# Fitting a minibinder to a DUF4440 domain-containing protein

The binder covers a mixed surface on its target, a DUF4440 domain-containing protein: a largely nonpolar helix face, nearby strands, and loops bearing histidine, threonine and tryptophan.

Target sequence: MTTETADKPTAPRTTTAEPTAPETTTAEPTTATPTEQADLKAIEQVVATVERTQRAKDPEGFLALFHPDALWTTAHGKVLIGFDAIAEFTRAVLPAATWDGEVTYEVVHAQFLRPDVAAVKVRQVYHSPTGDSEGAPLYVMTKQDDGRWLLHACQNTEVRVD

Starting minibinder, 81 residues: SNDGDLEILDDFRMPGSGFLQVIVRYMGEVYSAKVTIDKDDDEDKLAEKVRKELENVMKDAPNVKKIEAWYENGFLKARLR

Computed backbone of the complex, before any changes:
Amino acid sequence: MTTETADKPTAPRTTTAEPTAPETTTAEPTTATPTEQADLKAIEQVVATVERTQRAKDPEGFLALFHPDALWTTAHGKVLIGFDAIAEFTRAVLPAATWDGEVTYEVVHAQFLRPDVAAVKVRQVYHSPTGDSEGAPLYVMTKQDDGRWLLHACQNTEVRVD
Amino acid sequence: SNDGDLEILDDFRMPGSGFLQVIVRYMGEVYSAKVTIDKDDDEDKLAEKVRKELENVMKDAPNVKKIEAWYENGFLKARLR
């Protein structure tokens, strides 16, 4: 005697704003729309460019990825508000960096908050002969009218090993 | 006086028996001090290592006589005397 039969919908809902499919997570992401697939690829290319410009110590290539109103908090808590602050910091620090290892950036997860706003979790690792230093940045990225994705807010966080 | 012009831009610590790198700006120039971390180093020892290495890398900077460095509530600080 189950009473769940009283809940069956009698007519299809016409509300087009609601996703109807719960994603049970074991499915392959091949169900993403062509637009979502293109946007995910573009987001991954931005993160790959972050890696490349950081490895090359190329401030202008890195800065080109930022929205003019961007916010950035570094892994060590330096708060940078707007492009000019980010540029001043980057131009001073990146060429002077003497880290002995290479750095890698990996997109761990990307989530569309809106069609043109993504929250992107990144695993950042500085590799060195004496050990690794890991960061876990959050990038909030926005899609521009021309289709480019830019870094709009970056919150880095150092992963502590103790 | 020159005391207000020394700014720590970044400090970066590699784990284990690694290093602490401190990047500062003074009068438009950027300097990097990199010191080794020994297992028994406390904050006072690390700050003294940074102080000495900053004075070394900034030895030709104008109007640099003496540098102070210390930890305050877990944050590294530095200034000119």

All structures and binding effects here come from computation, not experiment. Each mutant is built on, and compared with, the best design so far, called the working design. Residues belong to the binder unless marked as the target's.

## The charged contacts and the binder's loop

What follows from changing glutamate 7 to proline, isoleucine 8 to valine and arginine 25 to aspartate?

Prediction: A large loss in silico, with no reliable pose. Glu7 and Arg25 originally form salt bridges with target Lys78 and Glu88, respectively. Proline may distort the first strand and aspartate may repel target Glu88, but neither effect is isolated.

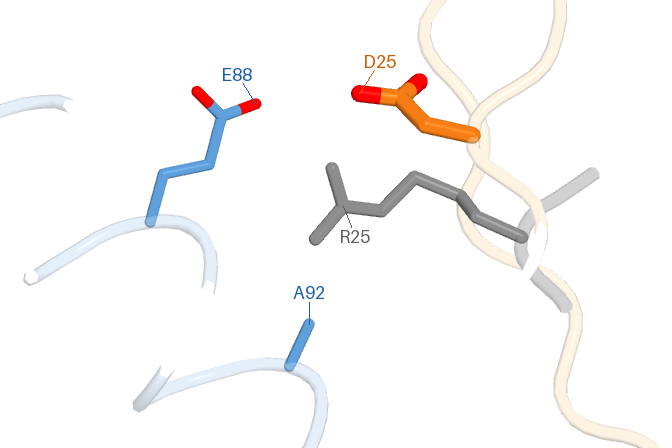
Arginine 25 to aspartate near target Glu88 and Ala92, with the old side chain gray, the new one orange and target residues blue. Only one of the repeated predictions is pictured each time, with dashes for its possible hydrogen bonds; some don't hold up in repeat predictions, and the text doesn't count them.

How does serine 17 to alanine fare?

Prediction: It is tolerated, with no clear predicted change, and is not kept. The binder's loop gains backbone hydrogen bonds to target Thr130 and Ser133, perhaps offset by lost packing at Met14 and Pro15.

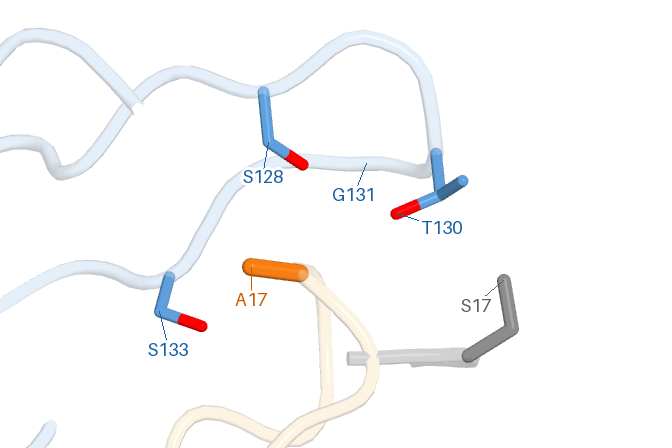
Serine 17 to alanine near target Thr130 and Ser133, with the old binder overlaid on the new pose.

What about glutamate 7 to aspartate with glycine 18 to leucine?

Prediction: The pair is expected to reduce affinity, and no dependable pose emerges. Aspartate may be too short to reach target Lys78, or leucine may crowd the second strand near target Thr130.

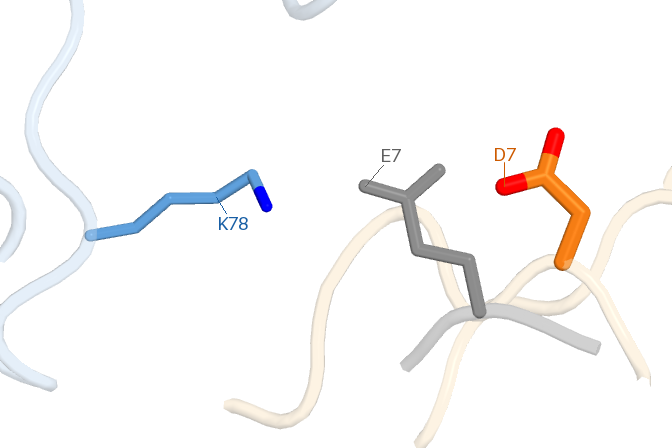
Glutamate 7 to aspartate beside target Lys78.

## The sheet face

What happens on changing leucine 9 to methionine, phenylalanine 12 to isoleucine and glutamine 21 to tryptophan?

Prediction: This mutant underperforms badly in silico. Originally, Leu9 rests against target Val93, Phe12 meets target Trp99 and Tyr126, and Gln21 hydrogen-bonds to target Thr98. With all three altered and the pose uncertain, the cause stays unresolved.

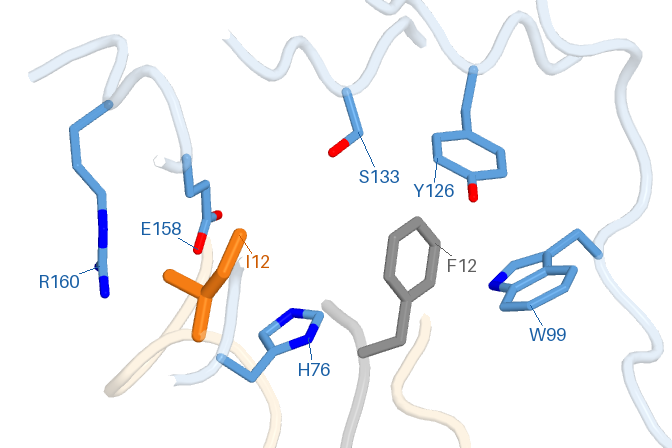
Phenylalanine 12 to isoleucine, overlaid on the earlier pose near target Trp99 and Tyr126.

How do isoleucine 8 to proline, phenylalanine 12 to tyrosine and isoleucine 23 to phenylalanine combine?

Prediction: They are predicted to be very damaging, leaving no convincing complex. Proline removes a strand's backbone hydrogen-bond donor, tyrosine adds a hydroxyl beside the target's aromatic rings, and phenylalanine adds bulk near target Val93. Any could contribute.

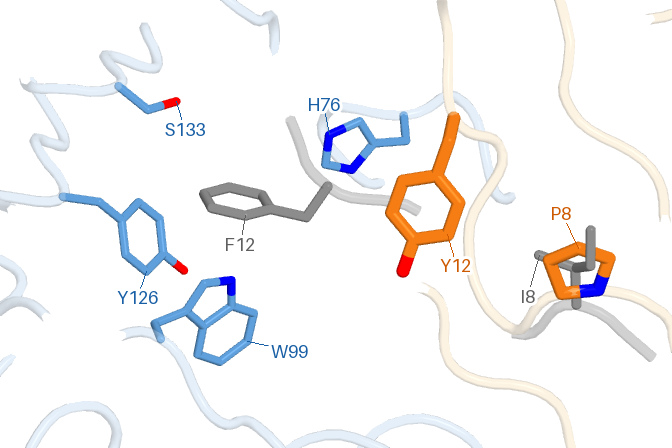
Phenylalanine 12 to tyrosine and isoleucine 8 to proline, overlaid on the earlier pose near target His76, Trp99 and Tyr126.

What does leucine 9 to aspartate do alone?

Prediction: It brings a large predicted loss, and the binder cannot be placed reliably. Leucine covers target Val93 on the helix, where burying a carboxylate probably costs hydration without compensation.

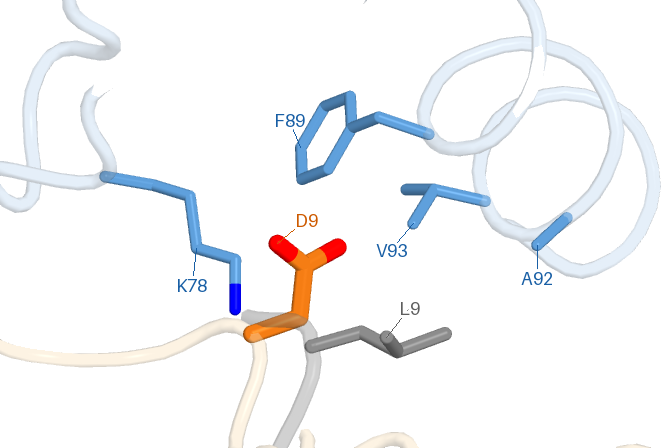
Leucine 9 to aspartate, overlaid on the earlier pose near target Phe89 and Val93.

What results from methionine 14 to tyrosine, serine 17 to alanine and glutamine 21 to glutamate?

Prediction: A predicted gain makes this the working design. The pose shifts, and position 14, formerly against target Asp132 and Ser133, now hydrogen-bonds to target Trp99 and lies against target Tyr126 and Ser133. Ala17 also meets target Tyr126, while Glu21 adds a hydrogen bond to the backbone of target Thr98. Their separate shares are unclear.

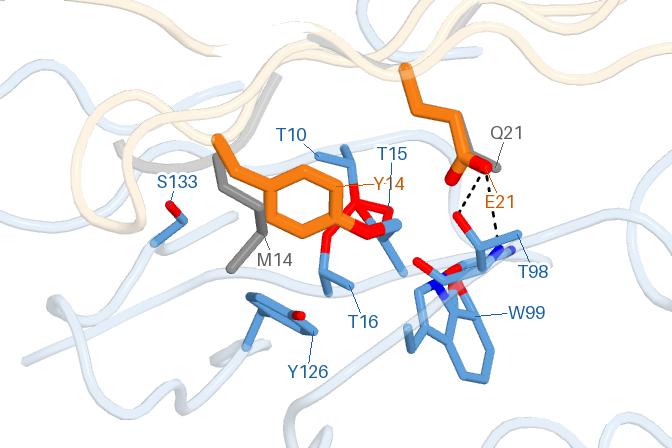
Methionine 14 to tyrosine and glutamine 21 to glutamate near target Thr98, Trp99 and Tyr126, with the old binder overlaid on the new pose.

How does isoleucine 23 to methionine compare?

Prediction: It is expected to enhance affinity and is carried forward. Met23, on the second strand, keeps isoleucine's contacts with target Val93 and Ala96 and adds target Ala97, plausibly because its flexible chain reaches farther.

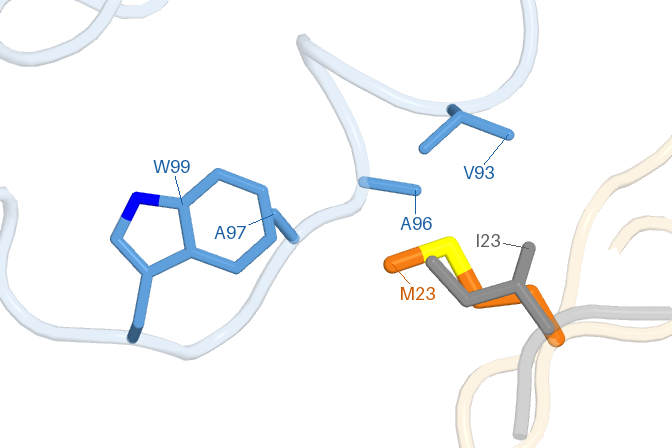
Isoleucine 23 to methionine beside target Val93, Ala96 and Ala97.

## Around the target's histidine and aromatic patch

What comes of aspartate 10 to isoleucine, alanine 17 to leucine and lysine 34 to leucine?

Prediction: A steep predicted loss, without a trustworthy pose. Isoleucine cannot reproduce Asp10's hydrogen bond to target Thr74, and leucine may overfill Ala17's place against target Tyr126. Lys34 only grazes target Thr98 beforehand, though its mutation cannot be excluded as a cause.

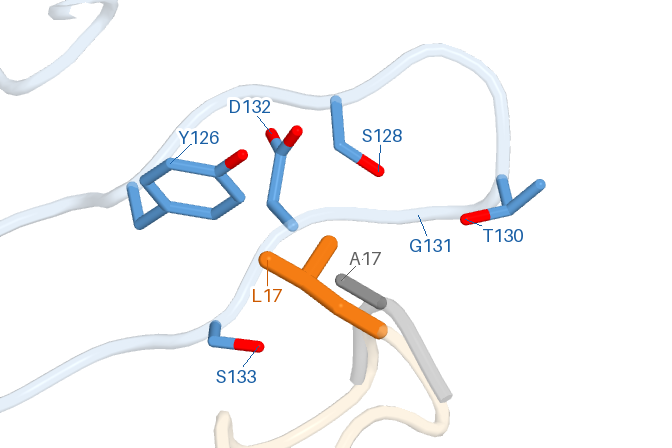
Alanine 17 to leucine, overlaid on the earlier pose near target Tyr126, Thr130 and Ser133.

What is the effect of reverting tyrosine 14 to methionine?

Prediction: The reversion underperforms in silico, so Tyr14 stays. Tyrosine lies against target Tyr126 and Ser133, whereas methionine finds no lasting partner, and Phe12 loses target Phe89. This suggests that the ring helps seat the first strand.

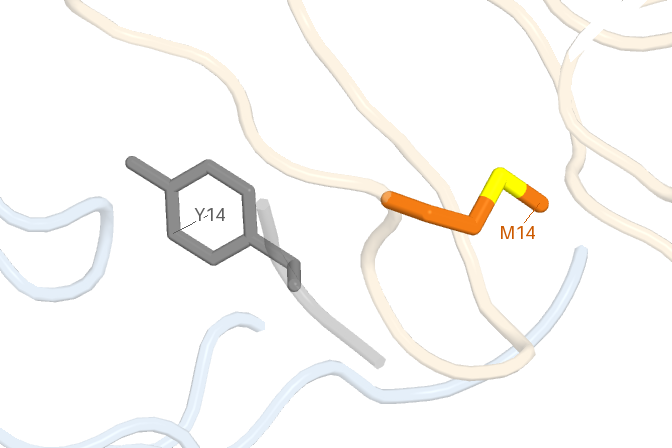
Tyrosine 14 to methionine, with the old binder overlaid on the new pose and no target residue near enough to draw.

What if aspartate 11 to valine accompanies methionine 23 to isoleucine?

Prediction: The pair strongly outperforms in silico and becomes the working design. Val11 settles against target His76, which aspartate only brushes. Ile8 joins it there, Glu7 forms a salt bridge with target Lys78, and Ile23 gives up target Ala97. Only Val11 distinguishes this mutant from the previous working design with Ile23, so the credit points to valine, whose nonpolar, branched side chain probably suits both the strand and the histidine ring.

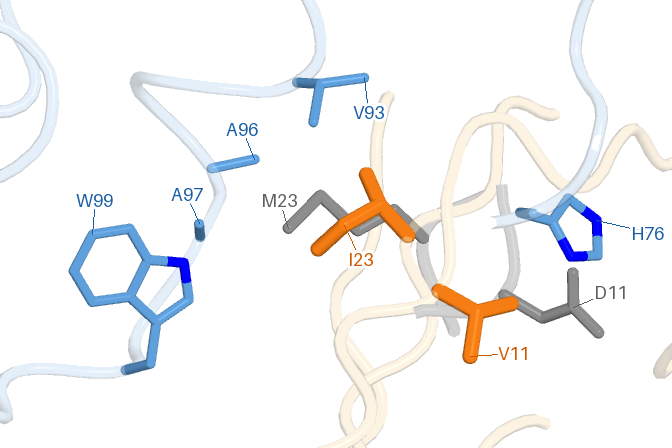
Methionine 23 to isoleucine and aspartate 11 to valine near target His76, Val93 and Ala96.

## The target's threonine–tryptophan loop

How does the design respond to tyrosine 14 to tryptophan, glutamate 21 to glutamine and serine 32 to histidine?

Prediction: These mutations are expected to reduce affinity sharply. Trp14 keeps target Tyr126 and Ser133 but loses target Trp99, while His32 leans on target Thr98. Gln21 lacks glutamate's hydrogen bonds to the target's Thr98 side chain and Trp99 backbone. A carboxylate, with both oxygens accepting hydrogen bonds, may suit this loop better.

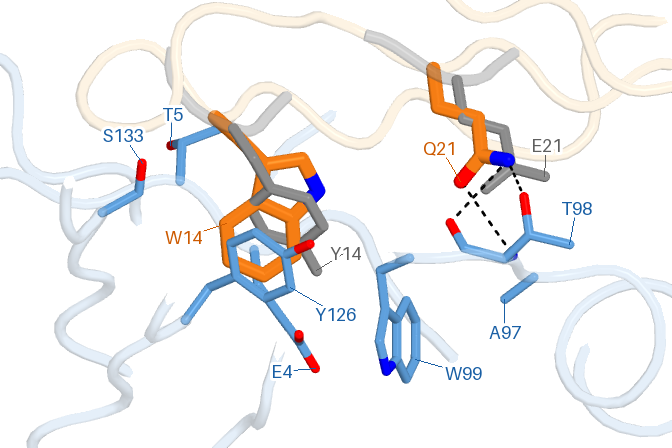
Glutamate 21 to glutamine and tyrosine 14 to tryptophan near target Thr98, Trp99 and Tyr126.

And phenylalanine 19 to methionine, glutamate 21 to leucine and valine 30 to leucine?

Prediction: The combination is predicted to be highly damaging. Met19 loses target Trp99, and Leu21 still touches target Ala97 and Thr98 but makes none of glutamate's hydrogen bonds. Closer packing of Leu30 against target Ala92 and Ala96 apparently cannot compensate.

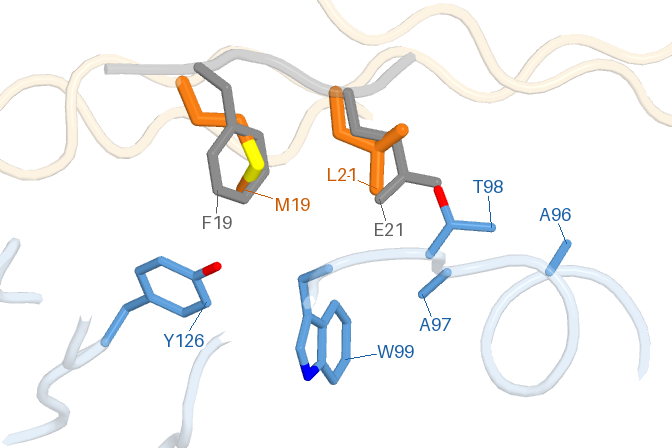
Glutamate 21 to leucine and phenylalanine 19 to methionine near target Thr98, Trp99 and Tyr126.

Where do isoleucine 8 to valine, glutamate 21 to phenylalanine and isoleucine 23 to phenylalanine lead?

Prediction: To a large predicted loss. Val8 loses target His76, and Glu7's salt bridge disappears. Phe21 meets target Trp99 and Phe23 reaches target Ala97, but the hydrogen bonds from position 21 are gone. Added nonpolar bulk seems a poor exchange for these contacts.

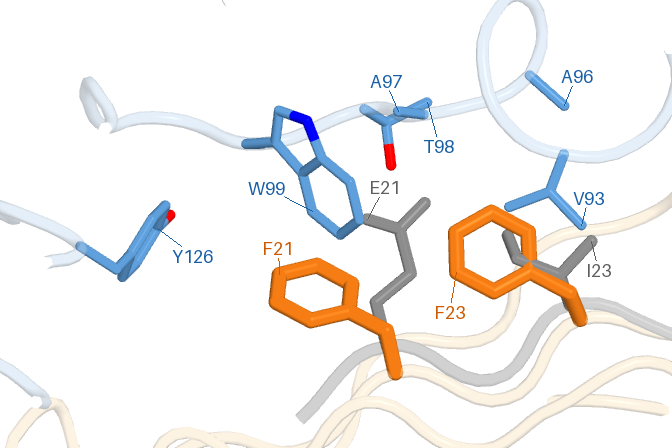
Glutamate 21 to phenylalanine and isoleucine 23 to phenylalanine near target Val93, Ala97 and Trp99.

## The edges of the interface

What follows from valine 11 to leucine, arginine 25 to tyrosine and phenylalanine 75 to tyrosine?

Prediction: The mutant underperforms by a wide margin in silico. Leu11 still meets target His76, but Tyr75, on the fifth strand, largely loses phenylalanine's contact with it. Tyr25 has no consistent partner. These modest changes do not fully explain the loss.

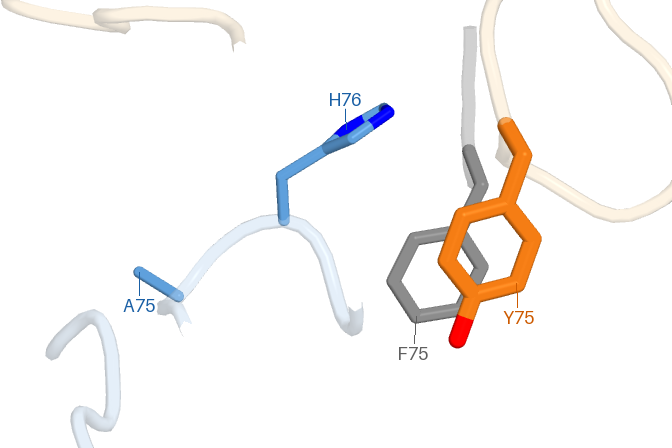
Phenylalanine 75 to tyrosine beside target Ala75 and His76.

How does arginine 25 to methionine fare?

Prediction: It is predicted to be about neutral and is not adopted. In this working design arginine only skims target Glu88 and Ala92, and methionine skims the latter, so there is probably little to lose.

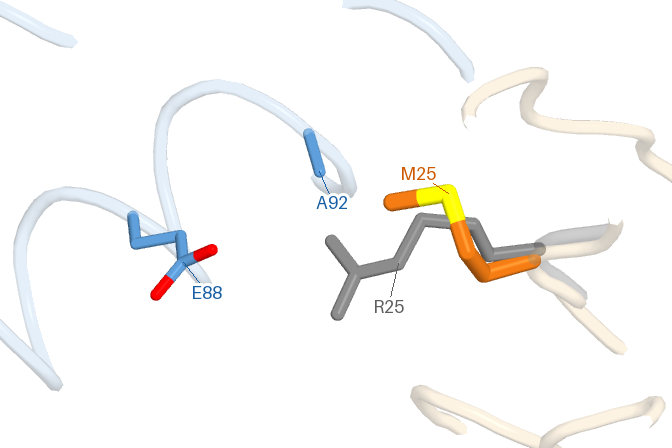
Arginine 25 to methionine near target Glu88 and Ala92.

## The whole interface

The best design far outperforms the start in silico. It carries aspartate 11 to valine, methionine 14 to tyrosine, serine 17 to alanine and glutamine 21 to glutamate.

Final sequence: SNDGDLEILDVFRYPGAGFLEVIVRYMGEVYSAKVTIDKDDDEDKLAEKVRKELENVMKDAPNVKKIEAWYENGFLKARLR

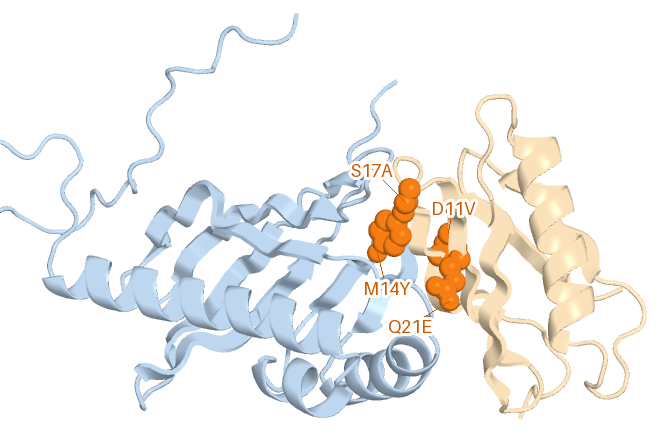
The final complex, with the target pale blue, the binder pale orange and side chains that differ from the start as orange spheres.

The predictions favor nonpolar side chains around target His76 (Val11, with Ile8 and Phe75) and against target Val93 (Leu9, with isoleucine or methionine at 23). They favor aromatic rings at the target's Trp99–Tyr126 patch (Tyr14, with Phe12 and Phe19), beside a compact Gly16–Ala17 loop. The preferred polar anchors are Glu21 at target Thr98 and Trp99, and Glu7 at target Lys78.

They argue against aspartate at 9 or 11 and methionine at 14. Proline in the first strand, leucine at 17 or 18, and replacement of Glu21 also look unfavorable, although that evidence comes only from combined mutations.